# Nanobody variants against a cupin domain

The target is an (S)-ureidoglycine aminohydrolase cupin domain-containing protein, and the sequence shown may be one domain of it.

Target: MTTLASGIKLDSSPSEAELKSLGVTSWPTWGCEASNFPWSYSSTETAYVLKGRVIVTPDGGEPVEVKAGDLVTFPAGMSCTWDVKEAVHKHYKFH

Starting nanobody: AVQLQASGGGFVQPGGSLRLSCAASGFTSSIYTMGWFRQAPGKEREFVSYIMWNNDYTYYEDSVKGRFTISRDNSKNTVYLQMNSLRAEDTATYYCAAGKFGPLSRDDDDNIYWGQGTQVTVSS

Predicted starting complex, target first:
Amino acid sequence: MTTLASGIKLDSSPSEAELKSLGVTSWPTWGCEASNFPWSYSSTETAYVLKGRVIVTPDGGEPVEVKAGDLVTFPAGMSCTWDVKEAVHKHYKFH
Amino acid sequence: AVQLQASGGGFVQPGGSLRLSCAASGFTSSIYTMGWFRQAPGKEREFVSYIMWNNDYTYYEDSVKGRFTISRDNSKNTVYLQMNSLRAEDTATYYCAAGKFGPLSRDDDDNIYWGQGTQVTVSS
């Protein structure tokens, strides 16, 4: 797991045991087609990406690739742009 | 629970205008996007427009761009759809929807809240 300068935490190969411990499959899902939209986090989000690929760019920060199989945490207070490159589908939870 | 009450549908001639309203109650901090879908008889429900509450970002289906405007009134927890230059093809039941994350362009995401439909009929 890697914590980036923006505060994003990325794990590109989370274990099945870790996913079960978090209860990922009980979280709601969301998805969209390739698109580009702004987003601001008032709460921390943890997401497990089931399909797709997105480039998340924090305002004033470096782009981060998030794709199928990734477990990612986006910190509260971050504003960003989501650039969905391949139709995305994820489980997600706000803290 | 979140409840959505849509209103403002009616009968209008081509080229006319209508304004739809959708009032949210029971609203929680987990609702970040509201929007509209429509379903014509014999067709699948299709996306129309959404607005994000956290940054006022708006998005429209191509066929309604330049004719429809989505907006919101924070003091009333209400979203509006101003529909101008209406065409026969706009005839449908219009549904208000609310979502918990991101774009609201798919009708099959989990935890979408749906309002009752309001009928819009465009005919001469």
């Amino acid at each position: 797991m890697t914590t980036l300068a923006s505060g994003i935490k990325l794990d590109s190969s989370p274990s099945e045991a870790e996913l079960k411990s978090l209860g990922v499959t009980s979280w709601p899902t969301w998805g969209c087609e390739a698109s580009n939209f702004p987003w601001s986090y008032s709460s921390t989000e943890t997401a497990y990406v089931l399909k797709g690929r997105v480039i998340v760019t924090p305002d004033g920060g470096e782009p981060v690739e998030v794709k199928a199989g990734d477990l990612v945490t986006f910190p509260a207070g971050m504003s960003c742009t989501w650039d969905v490159k391949e139709a995305v589908h994820k489980h997600y939870k706000f803290h | 629970a979140v409840q959505l009450q849509a209103s403002g549908g009616g009968f209008v001639q081509p080229g006319g205008s209508l304004r739809l309203s959708c009032a949210a109650s029971g609203f929680t901090s987990s609702i970040y996007t509201m929007g509209w879908f429509r379903q014509a008889p014999g067709k699948e429900r299709e996306f129309v427009s959404y607005i994000m509450w956290n940054n006022d970002y708006t998005y429209y289906e191509d066929s309604v761009k330049g004719r429809f405007t989505i907006s919101r009134d924070n003091s009333k927890n209400t979203v509006y759809l101003q529909m101008n230059s209406l065409r026969a093809e706009d005839t449908a039941t219009y549904y208000c929807a609310a979502g918990k994350f991101g774009p609201l362009s798919r009708d099959d995401d989990d935890n979408i809240y749906w309002g009752q439909g309001t009928q819009v009929t465009v005919s001469s």

The site lies mostly on β-strands, where the target's aromatic W30, F37, W39, Y41, W82, Y92 and F94 are joined by the charged E45 and K90. Numbering is sequential along each chain, with no antibody scheme, and residues belong to the nanobody unless identified as the target's.

All structures and binding effects here are computed, not measured. Each variant is made from the current lead, the best design so far, and compared with it.

## 1. G102T and R106L

What happens when CDR3 of the starting nanobody receives G102T and R106L?

Prediction: The pair is predicted to be severely damaging. G102 lightly brushes target W30, F37 and W39, while R106 rests against target G31 and forms a salt bridge with target E33. The variant cannot be placed reliably, so crowding by threonine and loss of the charge pair both remain possible causes.

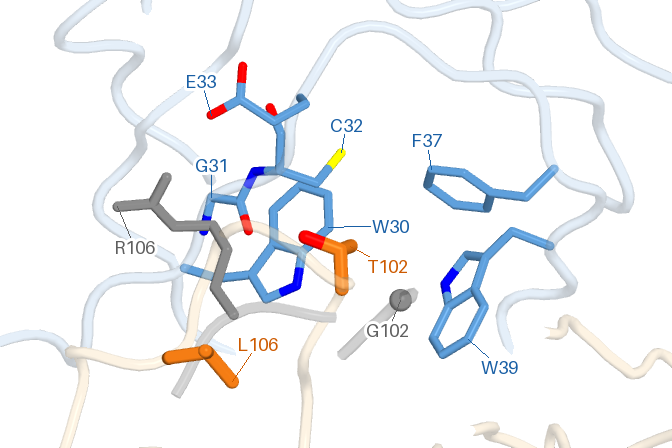
G102T and R106L are overlaid on the earlier pose near target W30, E33, F37 and W39, with old side chains gray, new ones orange and target residues blue. Throughout, dashed lines are the polar contacts of just the one model drawn; the discussion ignores those that don't recur across predictions.

## 2. F101R

How does F101R in CDR3 affect binding?

Prediction: It is expected to reduce affinity sharply. F101 nestles among target W30, W39, Y41, E45, W82, K90, Y92 and F94, and its backbone hydrogen-bonds to target W30. Arginine yields no dependable pose, probably because a flexible, charged side chain suits this largely aromatic pocket poorly.

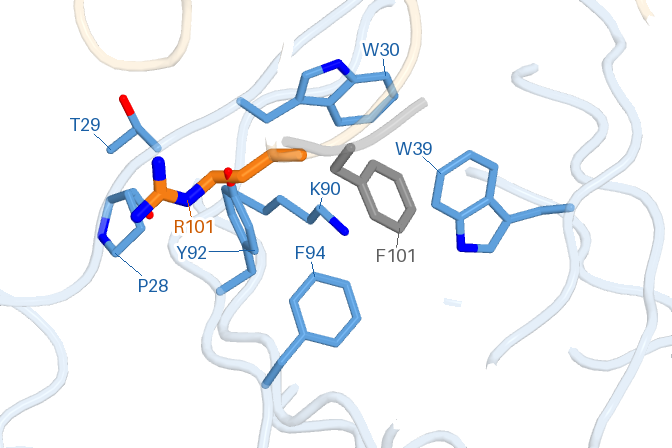
F101R is overlaid on the earlier pose beside target W30, W39, K90 and Y92.

## 3. Y57I and G102V

What follows from combining Y57I in CDR2 with G102V in CDR3?

Prediction: The combination is computed to be highly unfavorable. Y57 lies against target F37 and P38 and hydrogen-bonds to the backbone of target N36. Isoleucine lacks both ring and hydroxyl, and valine adds bulk where glycine has none. Either could matter, and the variant's placement is uncertain.

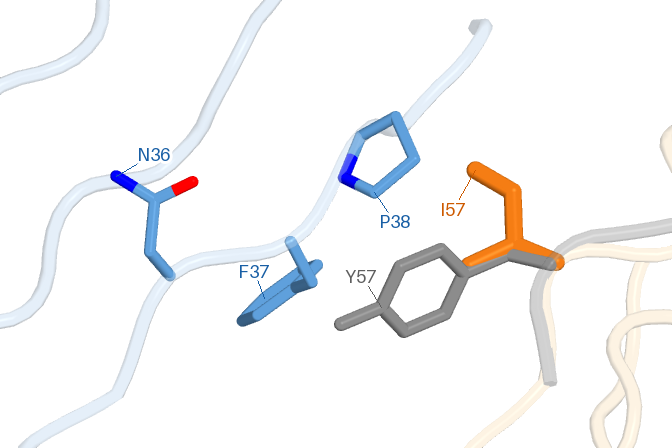
Y57I is superimposed on the earlier pose with target N36, F37 and P38.

## 4. Y57M

What does Y57M do on its own?

Prediction: This mutation is predicted to weaken binding greatly, and no convincing complex emerges. Methionine is hydrophobic but cannot reproduce tyrosine's flat face against target F37 and P38 or its bond to target N36. Hydrophobicity alone therefore seems insufficient here.

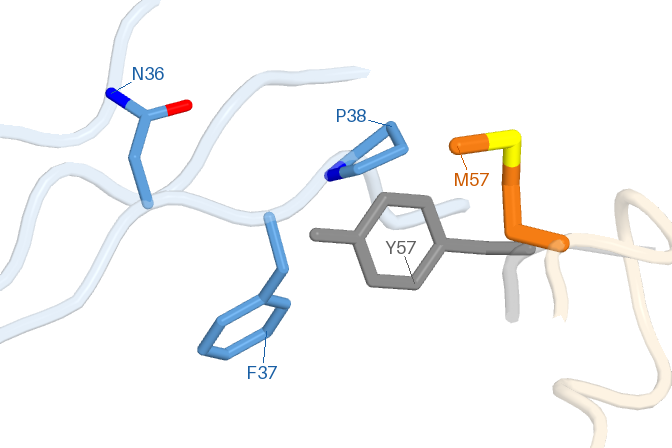
Y57M appears beside target N36, F37 and P38.

## 5. M52F and D110S

How do M52F in CDR2 and D110S in CDR3 fare together?

Prediction: They are predicted to be advantageous, and this variant becomes the current lead. F52 meets target F37 and W39 as methionine does, and its ring may fit those aromatic neighbors better. S110 keeps a hydrogen bond to target T29 but gives up aspartate's bond to that residue's backbone and its packing against target P28 and T29. Y32 also loses its bond to target S42. Neither mutation can be credited separately.

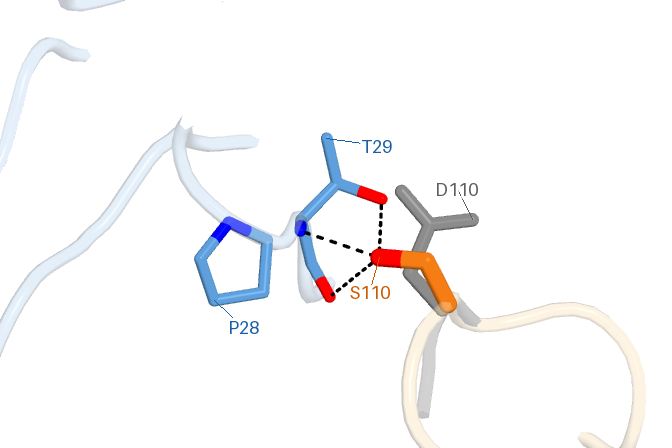
D110S is shown with target P28 and T29.

## 6. F101L and D109W

What is the effect of F101L with D109W in CDR3?

Prediction: A large loss of affinity is expected, with no trustworthy pose. Leucine may underfill the pocket around F101. Tryptophan replaces a small aspartate that touches target W30 and hydrogen-bonds to the backbone of target G31, so crowding could also contribute.

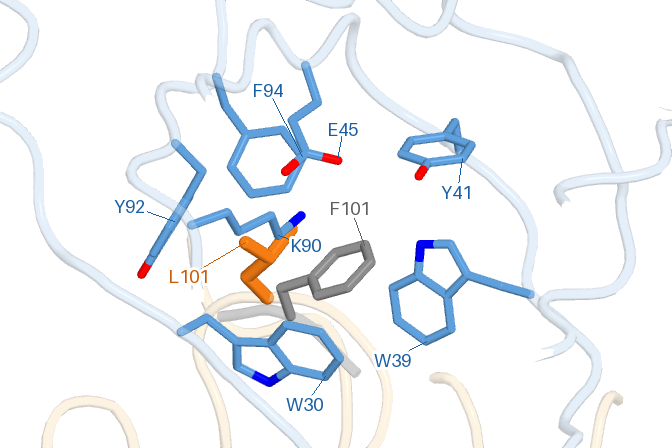
F101L is shown among target W30, W39, Y41 and Y92.

## 7. K100R and S110D

What results when K100R accompanies S110D, which restores the starting aspartate in CDR3?

Prediction: The pair is computed to be favorable and joins F52 in the current lead. R100 leans on target Y92 just as lysine does, while D110 touches target P28 in place of serine's bond to target T29. N111 gains a hydrogen bond to target Y92, but R106 loses its salt bridge to target E33 and D109 its bond to target G31. These mixed changes do not clearly explain the gain.

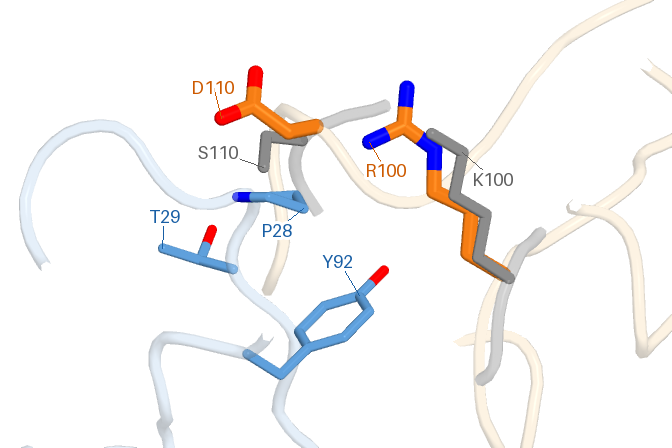
S110D and K100R appear with target P28, T29 and Y92.

## 8. Y57D and D110G

How does the current lead respond to Y57D and D110G?

Prediction: These mutations are predicted to be very harmful. In the lead, Y57 contacts target P38 and D110 contacts target P28, whereas the variant has no well-defined placement. Exchanging a ring for a small acid plausibly costs packing, and glycine may loosen CDR3.

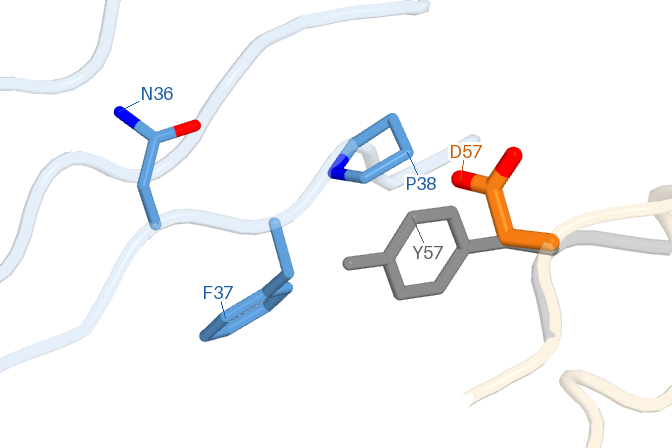
Y57D is overlaid on the earlier pose near target N36, F37 and P38.

## 9. F101Y

What does adding a hydroxyl through F101Y do?

Prediction: Binding is predicted to weaken substantially. Tyrosine makes new hydrogen bonds to target Y41, E45 and K90, yet loses packing against target F37, W39 and W82 and the backbone bond to target W30. N54 also loses its bond to the backbone of target S40. Accommodating the hydroxyl may shift the ring, a reminder that added hydrogen bonds need not repay lost packing.

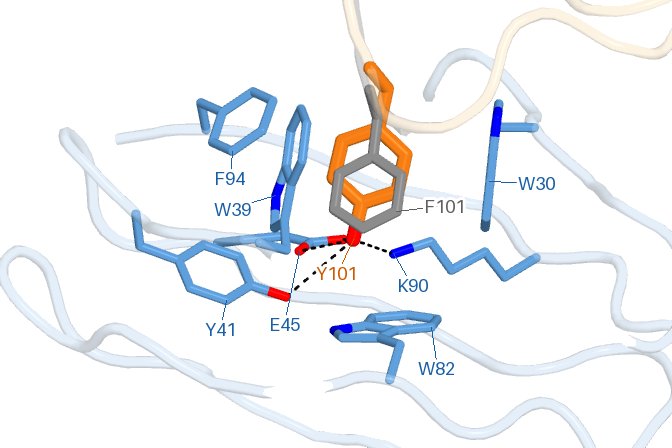
F101Y is shown with target W30, Y41, E45 and K90.

## 10. F101M

How does F101M compare with the current lead?

Prediction: It is computed to be unfavorable, though less so than arginine or tyrosine. Methionine reaches target W30, E45, Y92 and F94 but misses the rest of the pocket and the backbone bond to target W30. N54 loses its bond to target S40, while P103 gains contact with target C32 and R106 regains target G31 and E33. A nonpolar chain apparently makes a partial substitute for the ring.

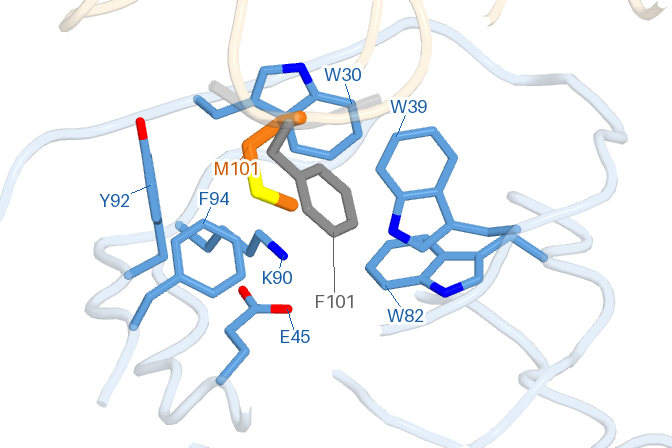
F101M appears among target W30, W39, E45, Y92 and F94.

## 11. G102I and D107T

What comes of G102I and D107T in CDR3?

Prediction: Together they are expected to reduce affinity markedly. The nanobody adopts a different pose, with position 107 touching target P28 instead of target G31. Of glycine's aromatic neighbors, I102 grazes only target W30. A branched side chain may not fit the original arrangement, although its effect is not isolated.

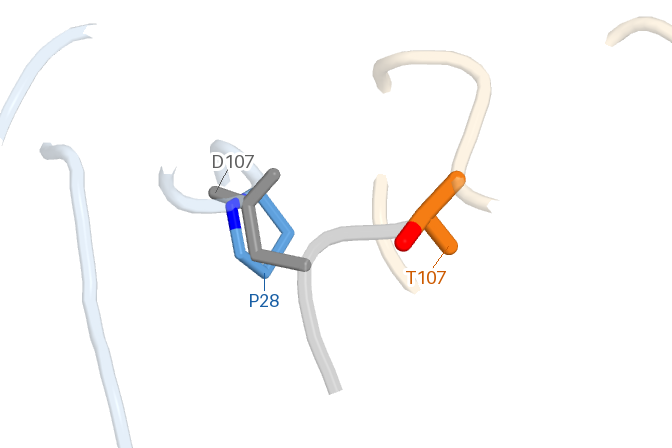
D107T is shown near target P28, with the old binder laid onto the new pose.

## 12. M34R

What is the consequence of M34R in CDR1?

Prediction: M34R is predicted to strengthen binding and is carried forward in the current lead. Neither methionine nor arginine makes a persistent contact with the target, so the contacts leave this gain unexplained.

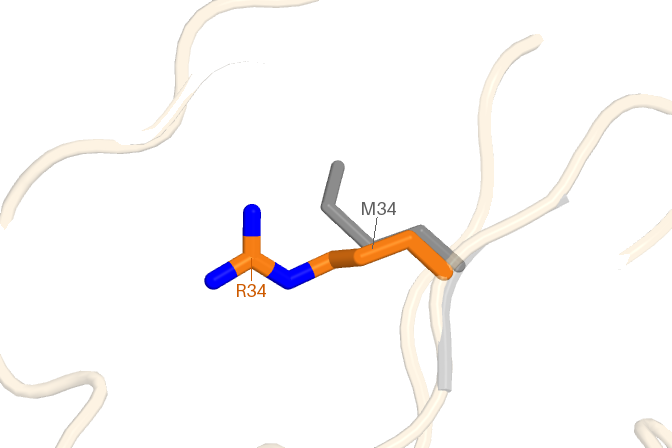
M34R is shown with no target residue close enough to draw.

## 13. F101I and G102L

What happens with the adjacent mutations F101I and G102L?

Prediction: The variant is computed to be strongly unfavorable, and it sits differently on the target. I101 retains target W30, W39, Y92 and F94 but loses the other pocket contacts and the backbone bond. L102 only skims target W30 and Y92. Removing the ring while enlarging its neighbor probably spoils the loop's fit.

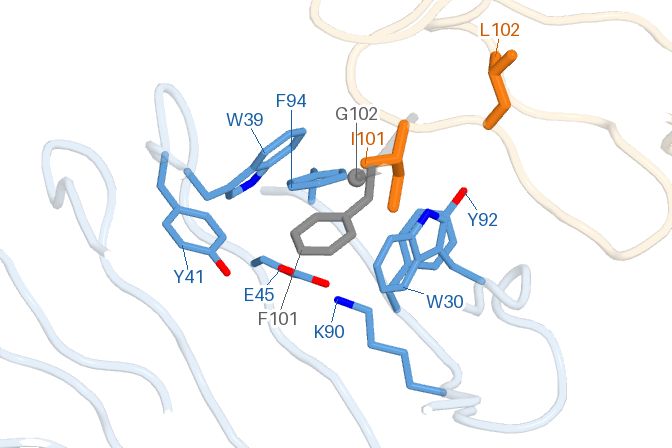
F101I and G102L appear with target W30, W39, Y92 and F94.

## 14. Y57R and P103I

How do Y57R in CDR2 and P103I in CDR3 affect the design?

Prediction: They are predicted to be highly damaging, leaving no credible pose. In the lead, P103 sits against target W30 and F37, with a backbone hydrogen bond to the former. Isoleucine removes proline's constraint on the loop, while arginine replaces the ring beside target P38. Either change could be responsible.

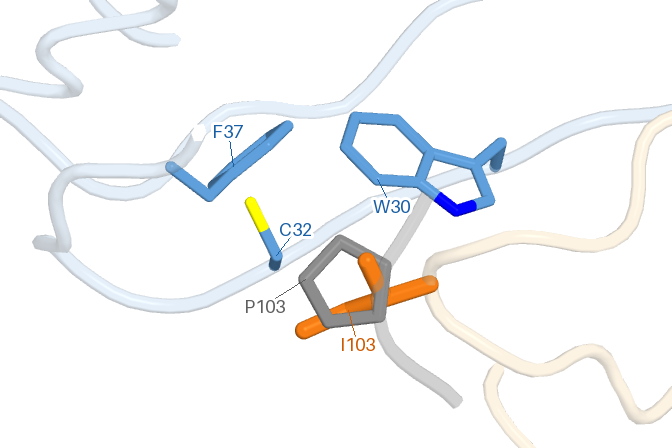
P103I is shown beside target W30, C32 and F37.

## 15. F101E and D110G

What does pairing F101E with D110G produce?

Prediction: Affinity is expected to fall steeply, and the complex cannot be modelled with confidence. In the lead's pose, glutamate would bury a negative charge among aromatic rings and near target E45, which is likely to be costly. Glycine additionally removes the side chain beside target P28.

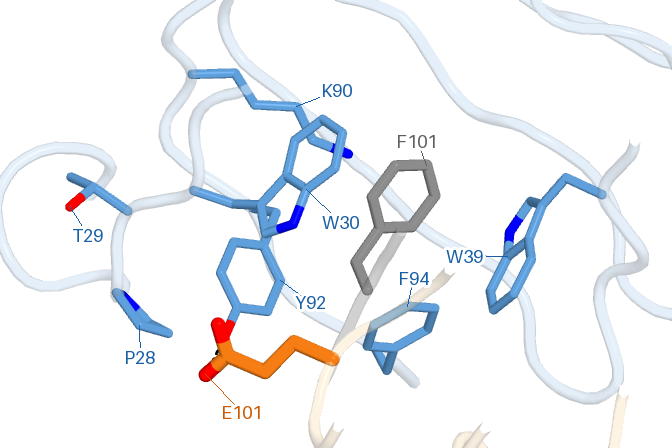
F101E appears with target W30, W39, K90 and Y92.

## 16. N111S

What is the effect of N111S in CDR3?

Prediction: It is predicted to be tolerated, with essentially no change, and the current lead keeps N111. Asparagine touches target W30 and hydrogen-bonds to target Y92, whereas serine bonds to the backbone of target T29. The new interaction may roughly offset those lost.

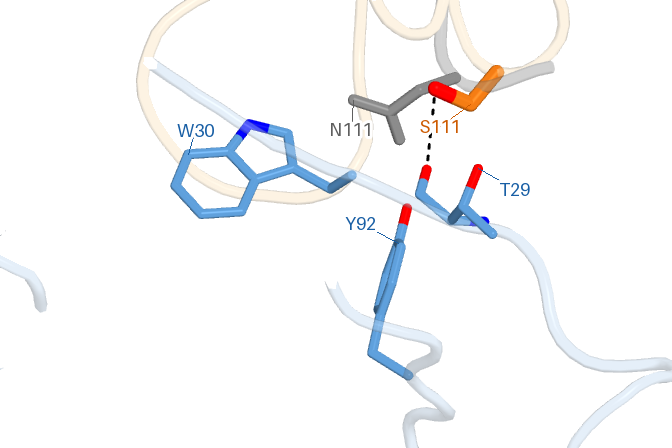
N111S is shown with target T29, W30 and Y92.

## 17. F52V and P103M

How does a variant carrying F52V and P103M fare?

Prediction: Much weaker binding is predicted, with no reliable placement. F52 covers target F37 and W39, and P103 adjoins target W30 and F37. Valine's shorter reach and methionine's flexibility could each disturb packing on this aromatic surface.

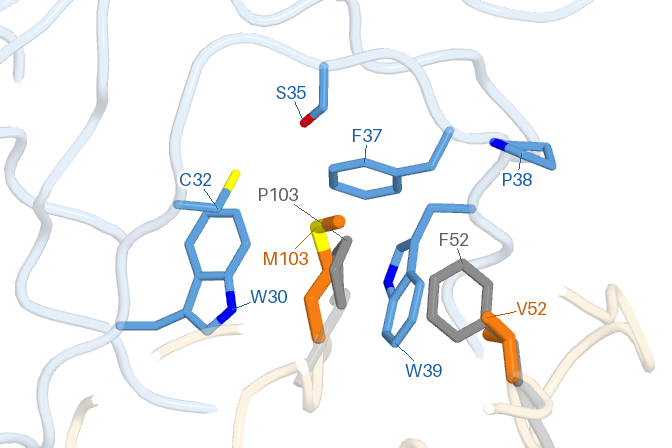
P103M and F52V are overlaid on the earlier pose near target W30, F37 and W39.

## 18. Y32F

What does removing a CDR1 hydroxyl through Y32F do?

Prediction: The mutation is predicted to be harmless but offers no clear gain, so it is not kept. Phenylalanine preserves the contacts with target W39 and F94 and loses the hydrogen bond to target S43, while D110 gains one to target T29. The ring seems to matter more than its hydroxyl.

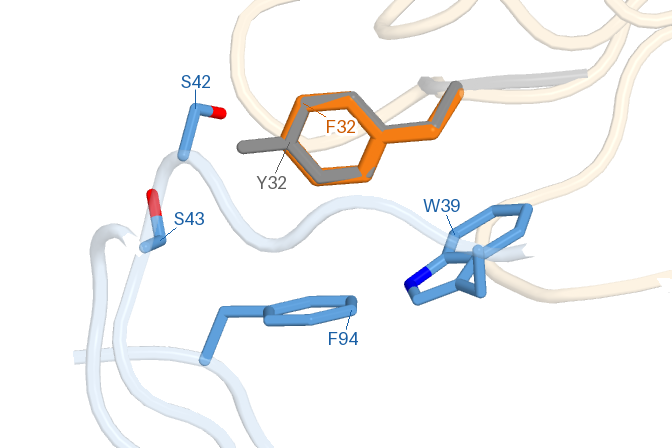
Y32F appears beside target W39, S42, S43 and F94.

## 19. F52M and Y57L

What follows from F52M and Y57L in CDR2?

Prediction: This pair is computed to be very unfavorable. M52 still meets target F37 and W39, and L57 still meets target P38, although N54 stops packing against target S40. Such similar contacts explain little of the loss, but aromatic rings may fit these surfaces more closely.

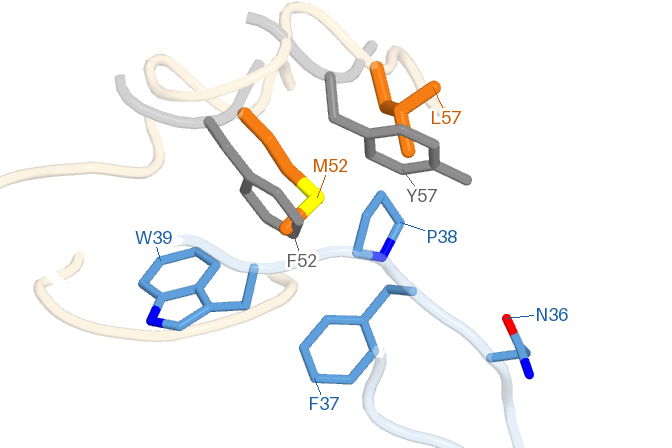
F52M and Y57L are shown with target N36, F37, P38 and W39.

## What this target wants from a binder

The best design overall is variant 12, which is predicted to bind far better than the start. It carries M34R, M52F and K100R, with position 110 returned to aspartate.

Final nanobody: AVQLQASGGGFVQPGGSLRLSCAASGFTSSIYTRGWFRQAPGKEREFVSYIFWNNDYTYYEDSVKGRFTISRDNSKNTVYLQMNSLRAEDTATYYCAAGRFGPLSRDDDDNIYWGQGTQVTVSS

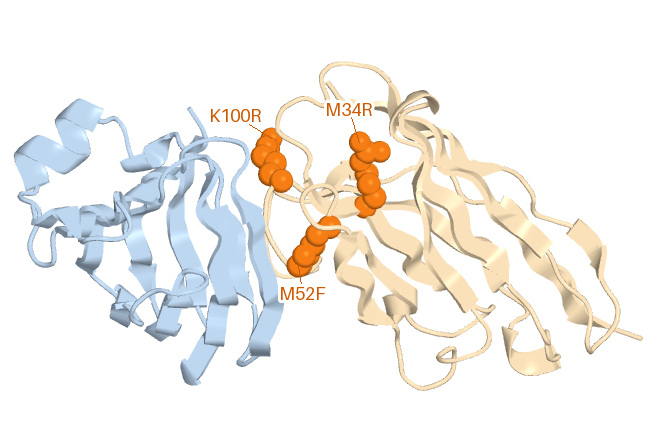
The whole final complex shows the target in pale blue and the binder in pale orange, with the side chains of M34R, M52F and K100R as orange spheres.

The predictions favor an interface centered on CDR3, with phenylalanine at 101 filling the target's aromatic pocket and the backbones of F101 and P103 hydrogen-bonding to target W30. They also favor keeping the tiny G102 and rigid P103, although both are replaced only alongside other mutations.

In CDR2, the preferred side chains are aromatic: tyrosine at 57 against target P38 and, on evidence from paired mutations, phenylalanine at 52 against target F37 and W39. N54 and N55 add hydrogen bonds to the target backbone. Arginine is favored at 34 without a steady contact, and at 100, beside target Y92, in combination with D110. Position 32 accepts phenylalanine, and 111 accepts serine.

The predictions argue against a charge, a hydroxyl or a nonaromatic chain at 101, added bulk at 102, and loss of the rings at 57 and 103.